The target is a YdhG-like domain-containing protein from Chloroflexota, possibly a single domain of the full protein. Its binding site spans several strands, a helical stretch and neighboring loops, mixing positively charged side chains with aromatic and nonpolar ones.

Target sequence: MKTIDTHGSFDDALAGSSDRVQGIARRLRELIADVYPDVVEVPWPKQRIIGYGVGPKKMSEHFCYIGAHREYANLGFYYGTDLPDPEGLMEGTGKKLRHIKVRDAEGIGQSPLRNYIQLALDERKQALGLEK

The starting design, a 74-residue minibinder: GKMTRKEIREALVKAVIEEMKASGMLTEVTADEIIKLVNDAFAKLEGVKELTKEQFEKLYDNVYNNVLEAILEQ

Backbone model:
Amino acid sequence: MKTIDTHGSFDDALAGSSDRVQGIARRLRELIADVYPDVVEVPWPKQRIIGYGVGPKKMSEHFCYIGAHREYANLGFYYGTDLPDPEGLMEGTGKKLRHIKVRDAEGIGQSPLRNYIQLALDERKQALGLEK
Amino acid sequence: GKMTRKEIREALVKAVIEEMKASGMLTEVTADEIIKLVNDAFAKLEGVKELTKEQFEKLYDNVYNNVLEAILEQ
């Protein structure tokens, strides 16, 4: 995993979230890096998100993000409307963005979230002509 | 206490703006844009009789994610 911290750190993007939410975010970060070890991570503290992509470009190359709230984290998808939702977990009303609320760290590694991250990665690779 | 629907809406608008200020989100969008989003989301709620933490969190999450999408599209 390569981190580009030009705008701030992973921890800067989590500032003001509870220790429990920060723990959830770290578990999601581990899961994303496990699905795609070559992922590019870009924290955006002003937006309280950490973006994850096949490259550094926010919308064109990013496939998911972690958003931190006080009582939960969002696992978000930049092109969520283009993804299948096999477990019906996605929320949102935007043109492209969808997210899954994650309220606890237990079971993240054994949850359907790995499949959603893989679907999002595959979508971005296909859209950019990077499939192999 | 007993609040009117209008008073509940105004309290929620104020609370969302305060949270957006604290997070730095207001540097990316105007307060007027946030007010519009909160009013639109609140208009879809039925039977709101009191200001609750759960109501605030649902409304804030909706508004936050709409603001985020607007910022990302820029």

The binder's third helix makes most of the contacts, laying Leu68 and Leu72 against a patch around target Leu97. The end of helix 1 and the following loop meet target Gln47 and Arg48. All structures and binding outcomes here, however plausible, are computed rather than measured.

## I35E/T52N

Does I35E/T52N bind better or worse than the starting design? Better, by prediction, and it becomes the current lead. Neither binder position, 35 in helix 2 or 52 in a loop, steadily touches the target before or after, so the effect seems indirect. The binder shifts: its Glu19 forms a salt bridge with target Arg48, its Ser23 and Thr27 hydrogen-bond to target Lys46, and its Asp61 loses hydrogen bonds but escapes the like charge of target Glu91.

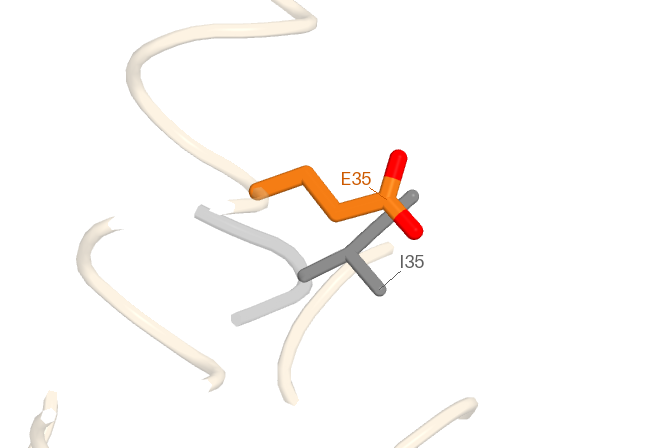
I35E, with no target residue near enough to draw; close-ups show old side chains in gray, new ones in orange and target residues in blue. Here and below, any dashes link polar atoms that lie close in one sampled model; some don't hold up in repeat predictions, and the text doesn't count them.

## E28W/E73T

Does E28W/E73T bind more tightly or more loosely than the current lead? Far more loosely, the prediction says, with no reliable placement on the target. In the lead, loop residue Glu28 rests against target Lys46, and Glu73 in helix 3 hydrogen-bonds to the backbone of target Lys95, Lys96 and Leu97. Threonine is probably too short for that job, though the bulky tryptophan could also hurt.

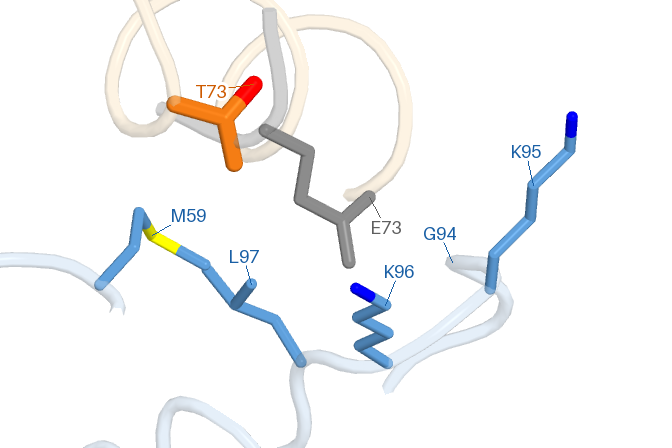
E73T beside target Met59 and the Gly94 to Leu97 loop.

## S23W/D61L

Would switching to S23W/D61L improve the design? No, it is a large predicted setback, and no convincing complex emerges. The lead's Ser23, in helix 1, tucks against target Lys46 and Arg48, where tryptophan may not fit. Replacing Asp61, which lies in helix 3 against target Tyr72, also removes an acid facing a basic surface.

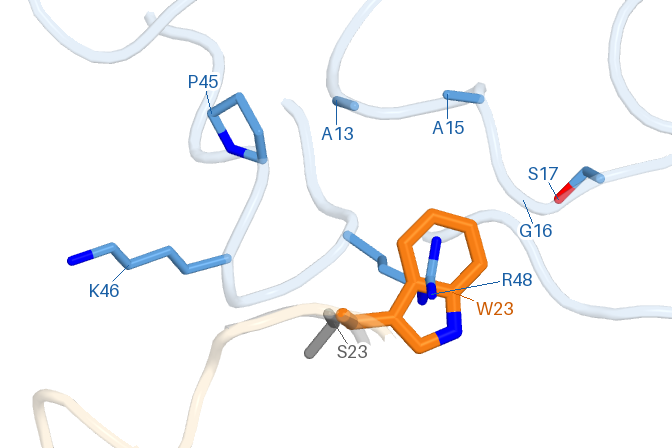
S23W laid onto the lead's pose, near target Pro45, Lys46 and Arg48.

## S23Q/N65G

Would you expect S23Q/N65G to loosen the binder's hold? Yes, the modelled hold weakens sharply, leaving the pose uncertain. Glutamine may be too long to copy Ser23's bond to the target Lys46 backbone. Glycine removes Asn65's hydrogen bonds to target His69, Tyr72 and Asn74, and could destabilize helix 3.

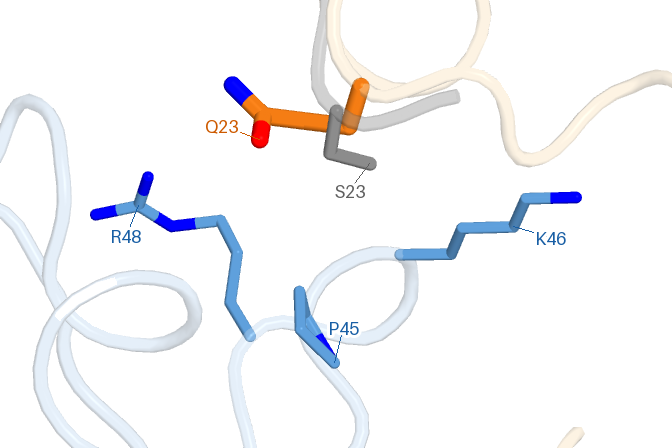
S23Q with target Pro45, Lys46 and Arg48.

## E19D/E73D

Is E19D/E73D a better or worse candidate to order? Far worse in predicted binding, with no dependable pose. Both binder acids keep their charge but lose a carbon. That suggests a problem of geometry, either where Glu19 meets target Arg48 or where Glu73 meets the target's loop backbone; aspartate also suits helices less well.

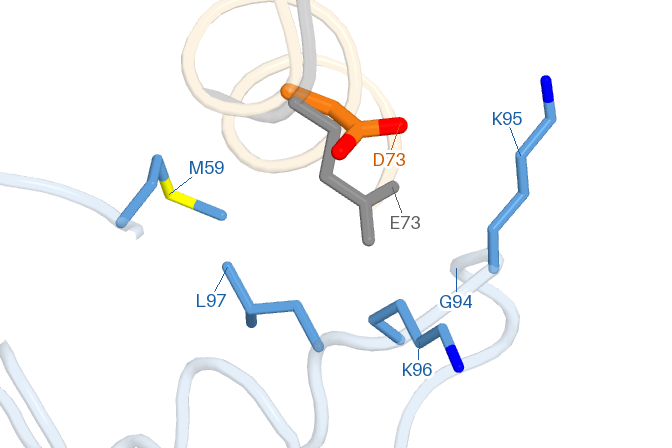
E73D with target Met59 and Gly94 through Leu97.

## M25Q/D61L

Is binding tighter or looser with M25Q/D61L? Much looser, as computed, and the binder has no clear position. Its loop residue Met25 had rested on target Gln47, and its Asp61 on target Tyr72. D61L has now appeared in two poor mutants, but making position 25 polar could be just as costly.

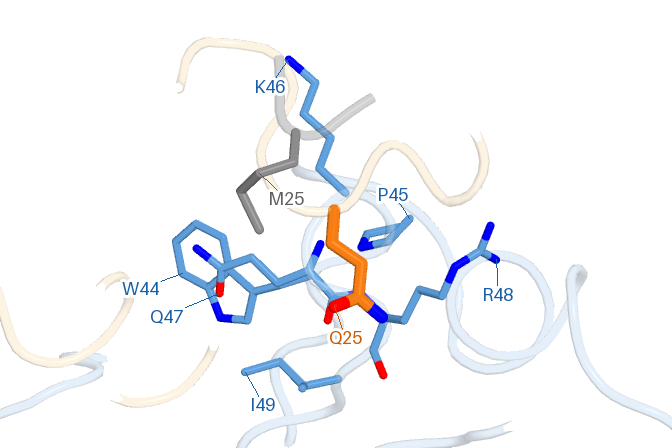
M25Q laid onto the lead's pose, beside target Trp44 through Ile49.

## Y64W/N65E

Would Y64W/N65E be an upgrade? No, the prediction is a setback. In helix 3, Trp64 keeps tyrosine's contact with target His69 and adds target Arg48. Glu65 trades asparagine's hydrogen bonds for ones to target His99 and the backbone of target Thr93 and Gly94. The binder shifts and gains salt bridges elsewhere, but loses its bridge to target Arg48 and its hydrogen bonds to target Lys46, which may outweigh the gains.

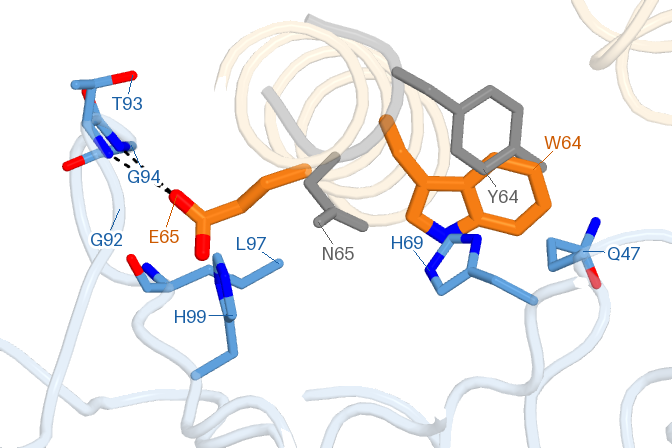
Y64W/N65E with target Gln47, His69, Thr93, Gly94 and His99.

## N65Q/N66D

Does N65Q/N66D loosen the grip? No, it tightens the predicted grip, and this mutant becomes the current lead. The longer Gln65 keeps hydrogen bonds to target His69 and Asn74, and reaches target Tyr65 in place of Tyr72. Next along helix 3, Asp66 preserves the bond to target Thr93, while binder Leu68 gains contact with target Gln47. Both the extra reach and the added negative charge could help.

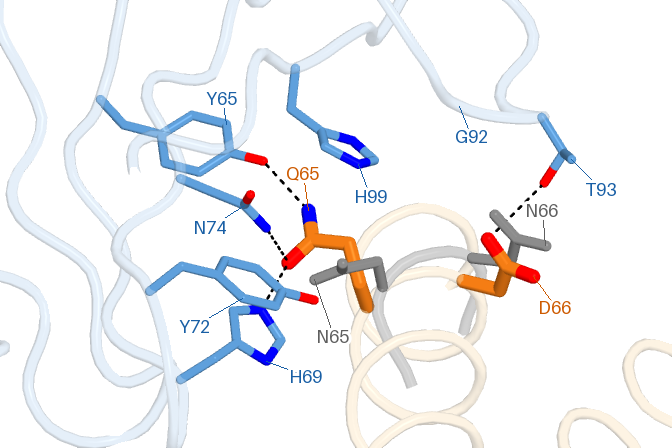
N65Q/N66D with target Tyr65, His69, Asn74, Thr93 and His99.

## L51A/Q65N

Does L51A/Q65N bind better or worse? Worse; predicted binding drops. Binder Asn65 returns from target Tyr65 to target Tyr72, and binder Leu68 leaves target Gln47. This reversal supports glutamine at 65, although L51A, in a loop with no lasting target contact either way, may contribute.

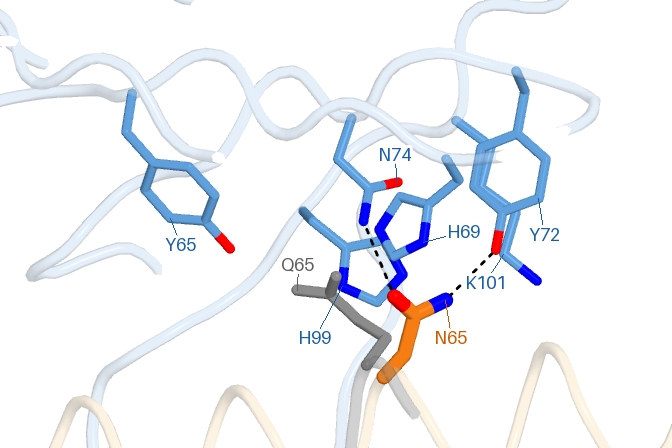
Q65N among target Tyr65, His69, Tyr72 and Asn74.

## S23T/V38I

Does S23T/V38I hold the target more tightly or more loosely? Far more loosely, in the model. Binder Thr23 still touches target Arg48 but loses serine's packing and backbone hydrogen bond with target Lys46, suggesting that even an extra methyl group is unwelcome. Position 38 in helix 2 stays off the interface, though isoleucine there could disturb the fold.

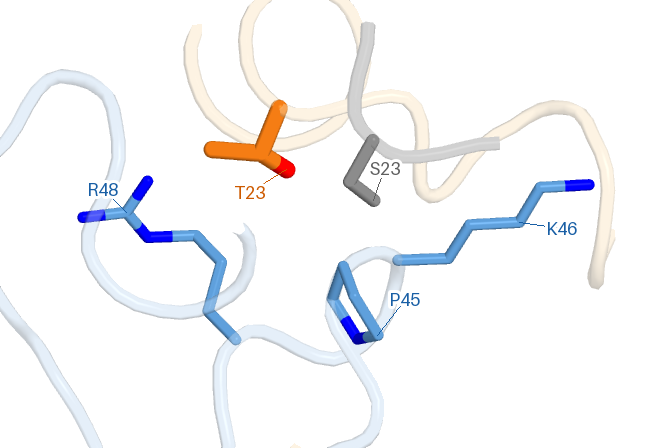
S23T next to target Pro45, Lys46 and Arg48.

## E19N/E69Q

Would trading the current lead for E19N/E69Q help? No, predicted binding falls steeply, with no trustworthy pose. The lead's Glu19 pairs with target Arg48, while its Glu69, in helix 3, touches target Leu97 and hydrogen-bonds to target His99. Both mutations remove negative charge near a basic site, but their effects cannot be separated.

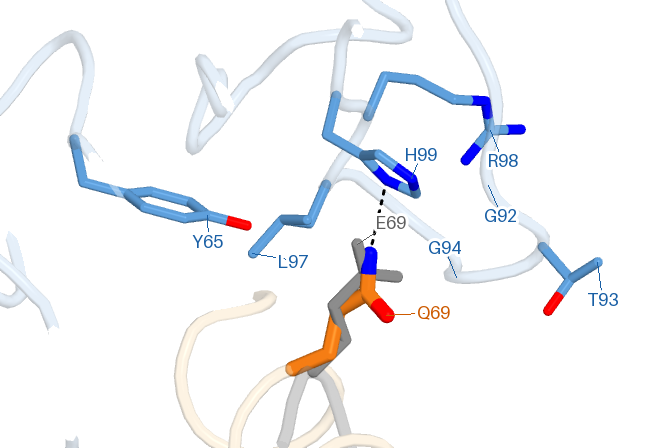
E69Q with target Tyr65, Leu97 and His99.

## G24S/E73S

Should G24S/E73S weaken the hold? Yes, greatly, according to a prediction that cannot place the binder with confidence. Its Gly24 only grazes target Lys46, but may permit a loop shape that serine resists. At binder position 73, serine probably cannot reach the target backbone that glutamate binds.

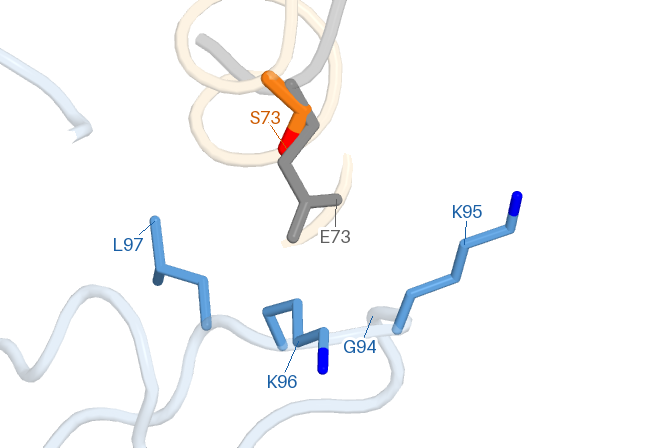
E73S beside target Gly94, Lys95, Lys96 and Leu97.

## M25A/Q55E

Is M25A/Q55E better or worse than the current lead? Far worse in computed binding, and the pose is unresolved. Alanine removes most of the Met25 side chain that lies against target Gln47. The lead's Gln55, in helix 3, has no stable target contact, so M25A is the likelier cause, though unproven.

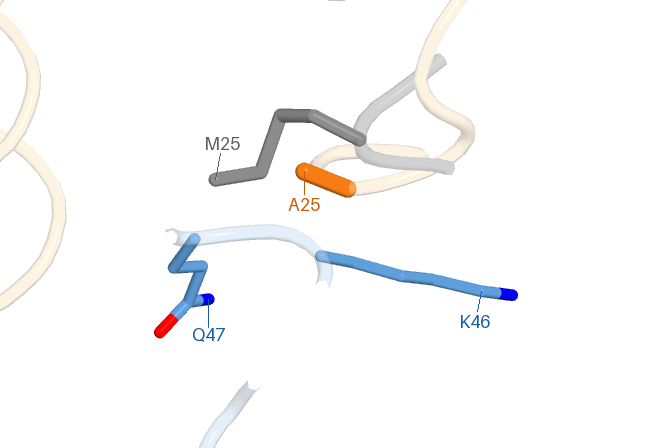
M25A with target Lys46 and Gln47.

## N62V/D66T

Does N62V/D66T make binding tighter or looser? Much looser by prediction, with no well-defined complex. In the lead's helix 3, Asn62 hydrogen-bonds to target Lys101 and Asp66 to target Thr93. Valine's side chain cannot hydrogen-bond, and both replacements branch close to the backbone, which may strain the helix.

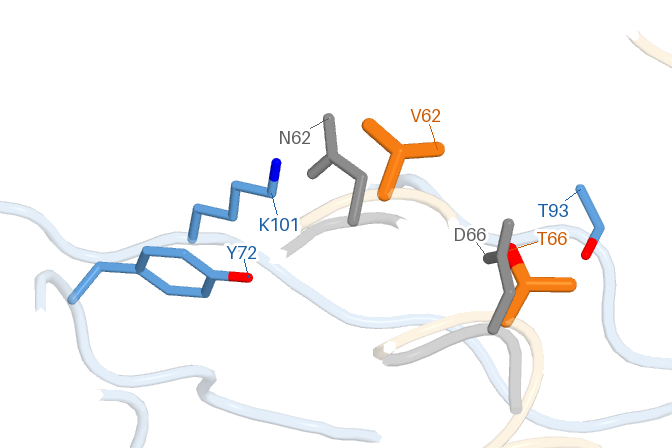
N62V/D66T with target Tyr72, Thr93 and Lys101.

## T27Y/Q65E

Would T27Y/Q65E improve on the current lead? No, it is a major predicted setback, without a credible pose. Tyrosine may be too large to reproduce the bond from loop residue Thr27 to target Lys46. Glutamate matches binder Gln65 in size but cannot donate hydrogen bonds, which the network with target Tyr65, His69 and Asn74 may require.

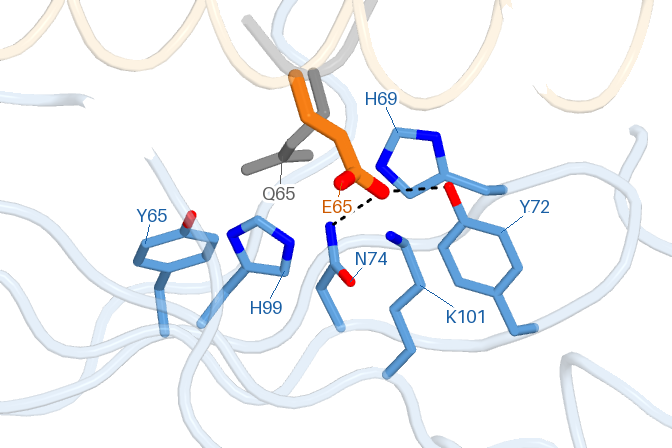
Q65E among target Tyr65, His69, Asn74 and His99.

## D61L/E73N

Would D61L/E73N loosen the binder's grip? Yes, the computed grip is far weaker and the placement doubtful. The lead's Asp61 lies against target His69 and Tyr72, and its Glu73 holds the target's loop backbone. A shorter, neutral asparagine probably serves that loop poorly, though D61L remains a suspect too.

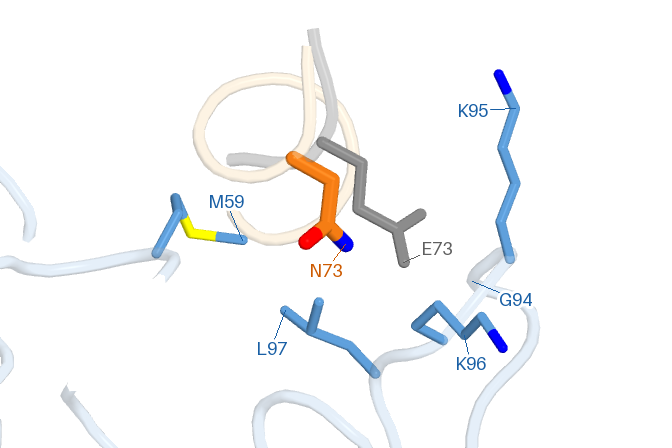
E73N laid onto the lead's pose, near target Met59 and Gly94 through Leu97.

## E57P/L72P

Does E57P/L72P bind better or worse? Far worse, as modelled, with no settled arrangement. In the lead, Glu57 forms a salt bridge with target Arg70, and Leu72 nestles against target Ile49 and Leu97. Proline replaces both side chains and lacks the backbone NH a helix needs, so it likely distorts helix 3.

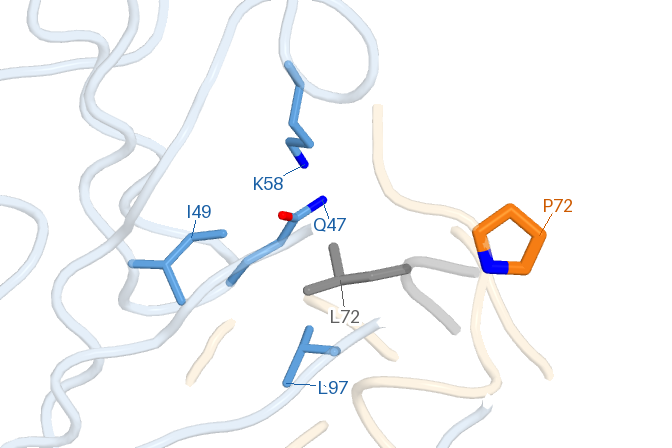
L72P with target Gln47, Ile49, Lys58 and Leu97.

## E19L/L45Y

Does E19L/L45Y bind more tightly or more loosely? More tightly, the prediction says, and it becomes the current lead. Binder Leu19 replaces the salt bridge to target Arg48 with packing, plausibly along arginine's hydrocarbon stem, so a charge at 19 is not essential. Binder loop position 45 has no steady target contact before or after, but neighboring Lys44 gains a hydrogen bond to target Thr93. Either mutation could drive the gain.

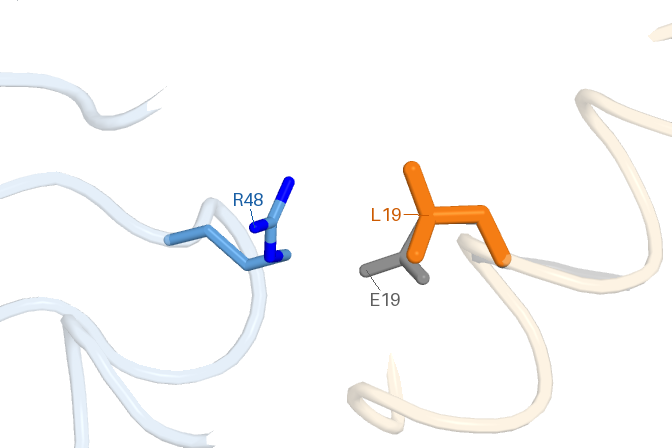
E19L beside target Arg48.

## What the target wants

The best design carries E19L/I35E/L45Y/T52N/N65Q/N66D. Its predicted binding is far better than the starting design's, and its interface is modelled with confidence.

Final sequence: GKMTRKEIREALVKAVIELMKASGMLTEVTADEIEKLVNDAFAKYEGVKELNKEQFEKLYDNVYQDVLEAILEQ

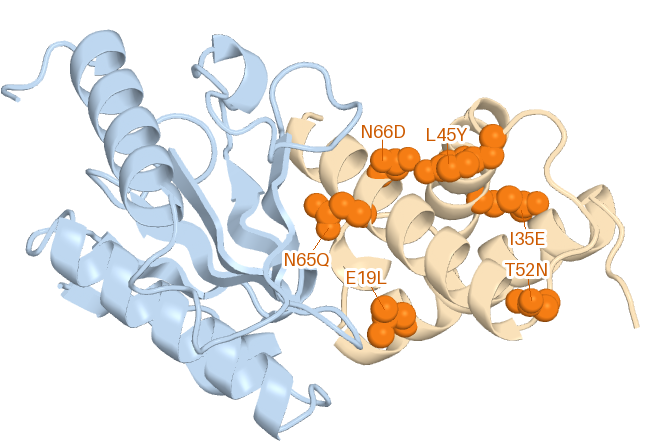
The final complex, with the target in pale blue, the binder in pale orange and side chains changed from the start as orange spheres.

The predictions favor an intact third helix carrying most of the interface. It offers glutamine at 65 to target Tyr65, His69 and Asn74, and glutamate at 73 to the backbone of target Lys95 through Leu97. Binder Leu68 and Leu72 supply nonpolar packing, Glu57 and Asp61 pair with target Arg70, and binder Asn62, Asp66 and Glu69 add hydrogen bonds.

Against target Lys46, Gln47 and Arg48, the favored binder has leucine at 19, a small serine at 23, methionine at 25, and polar Thr27 and Glu28. Since mutations came in pairs, individual preferences remain inferences. Still, the predictions argue against enlarging Ser23, shortening Glu73, replacing Met25, putting leucine at 61 or an acid at 65, and introducing proline or glycine into helix 3.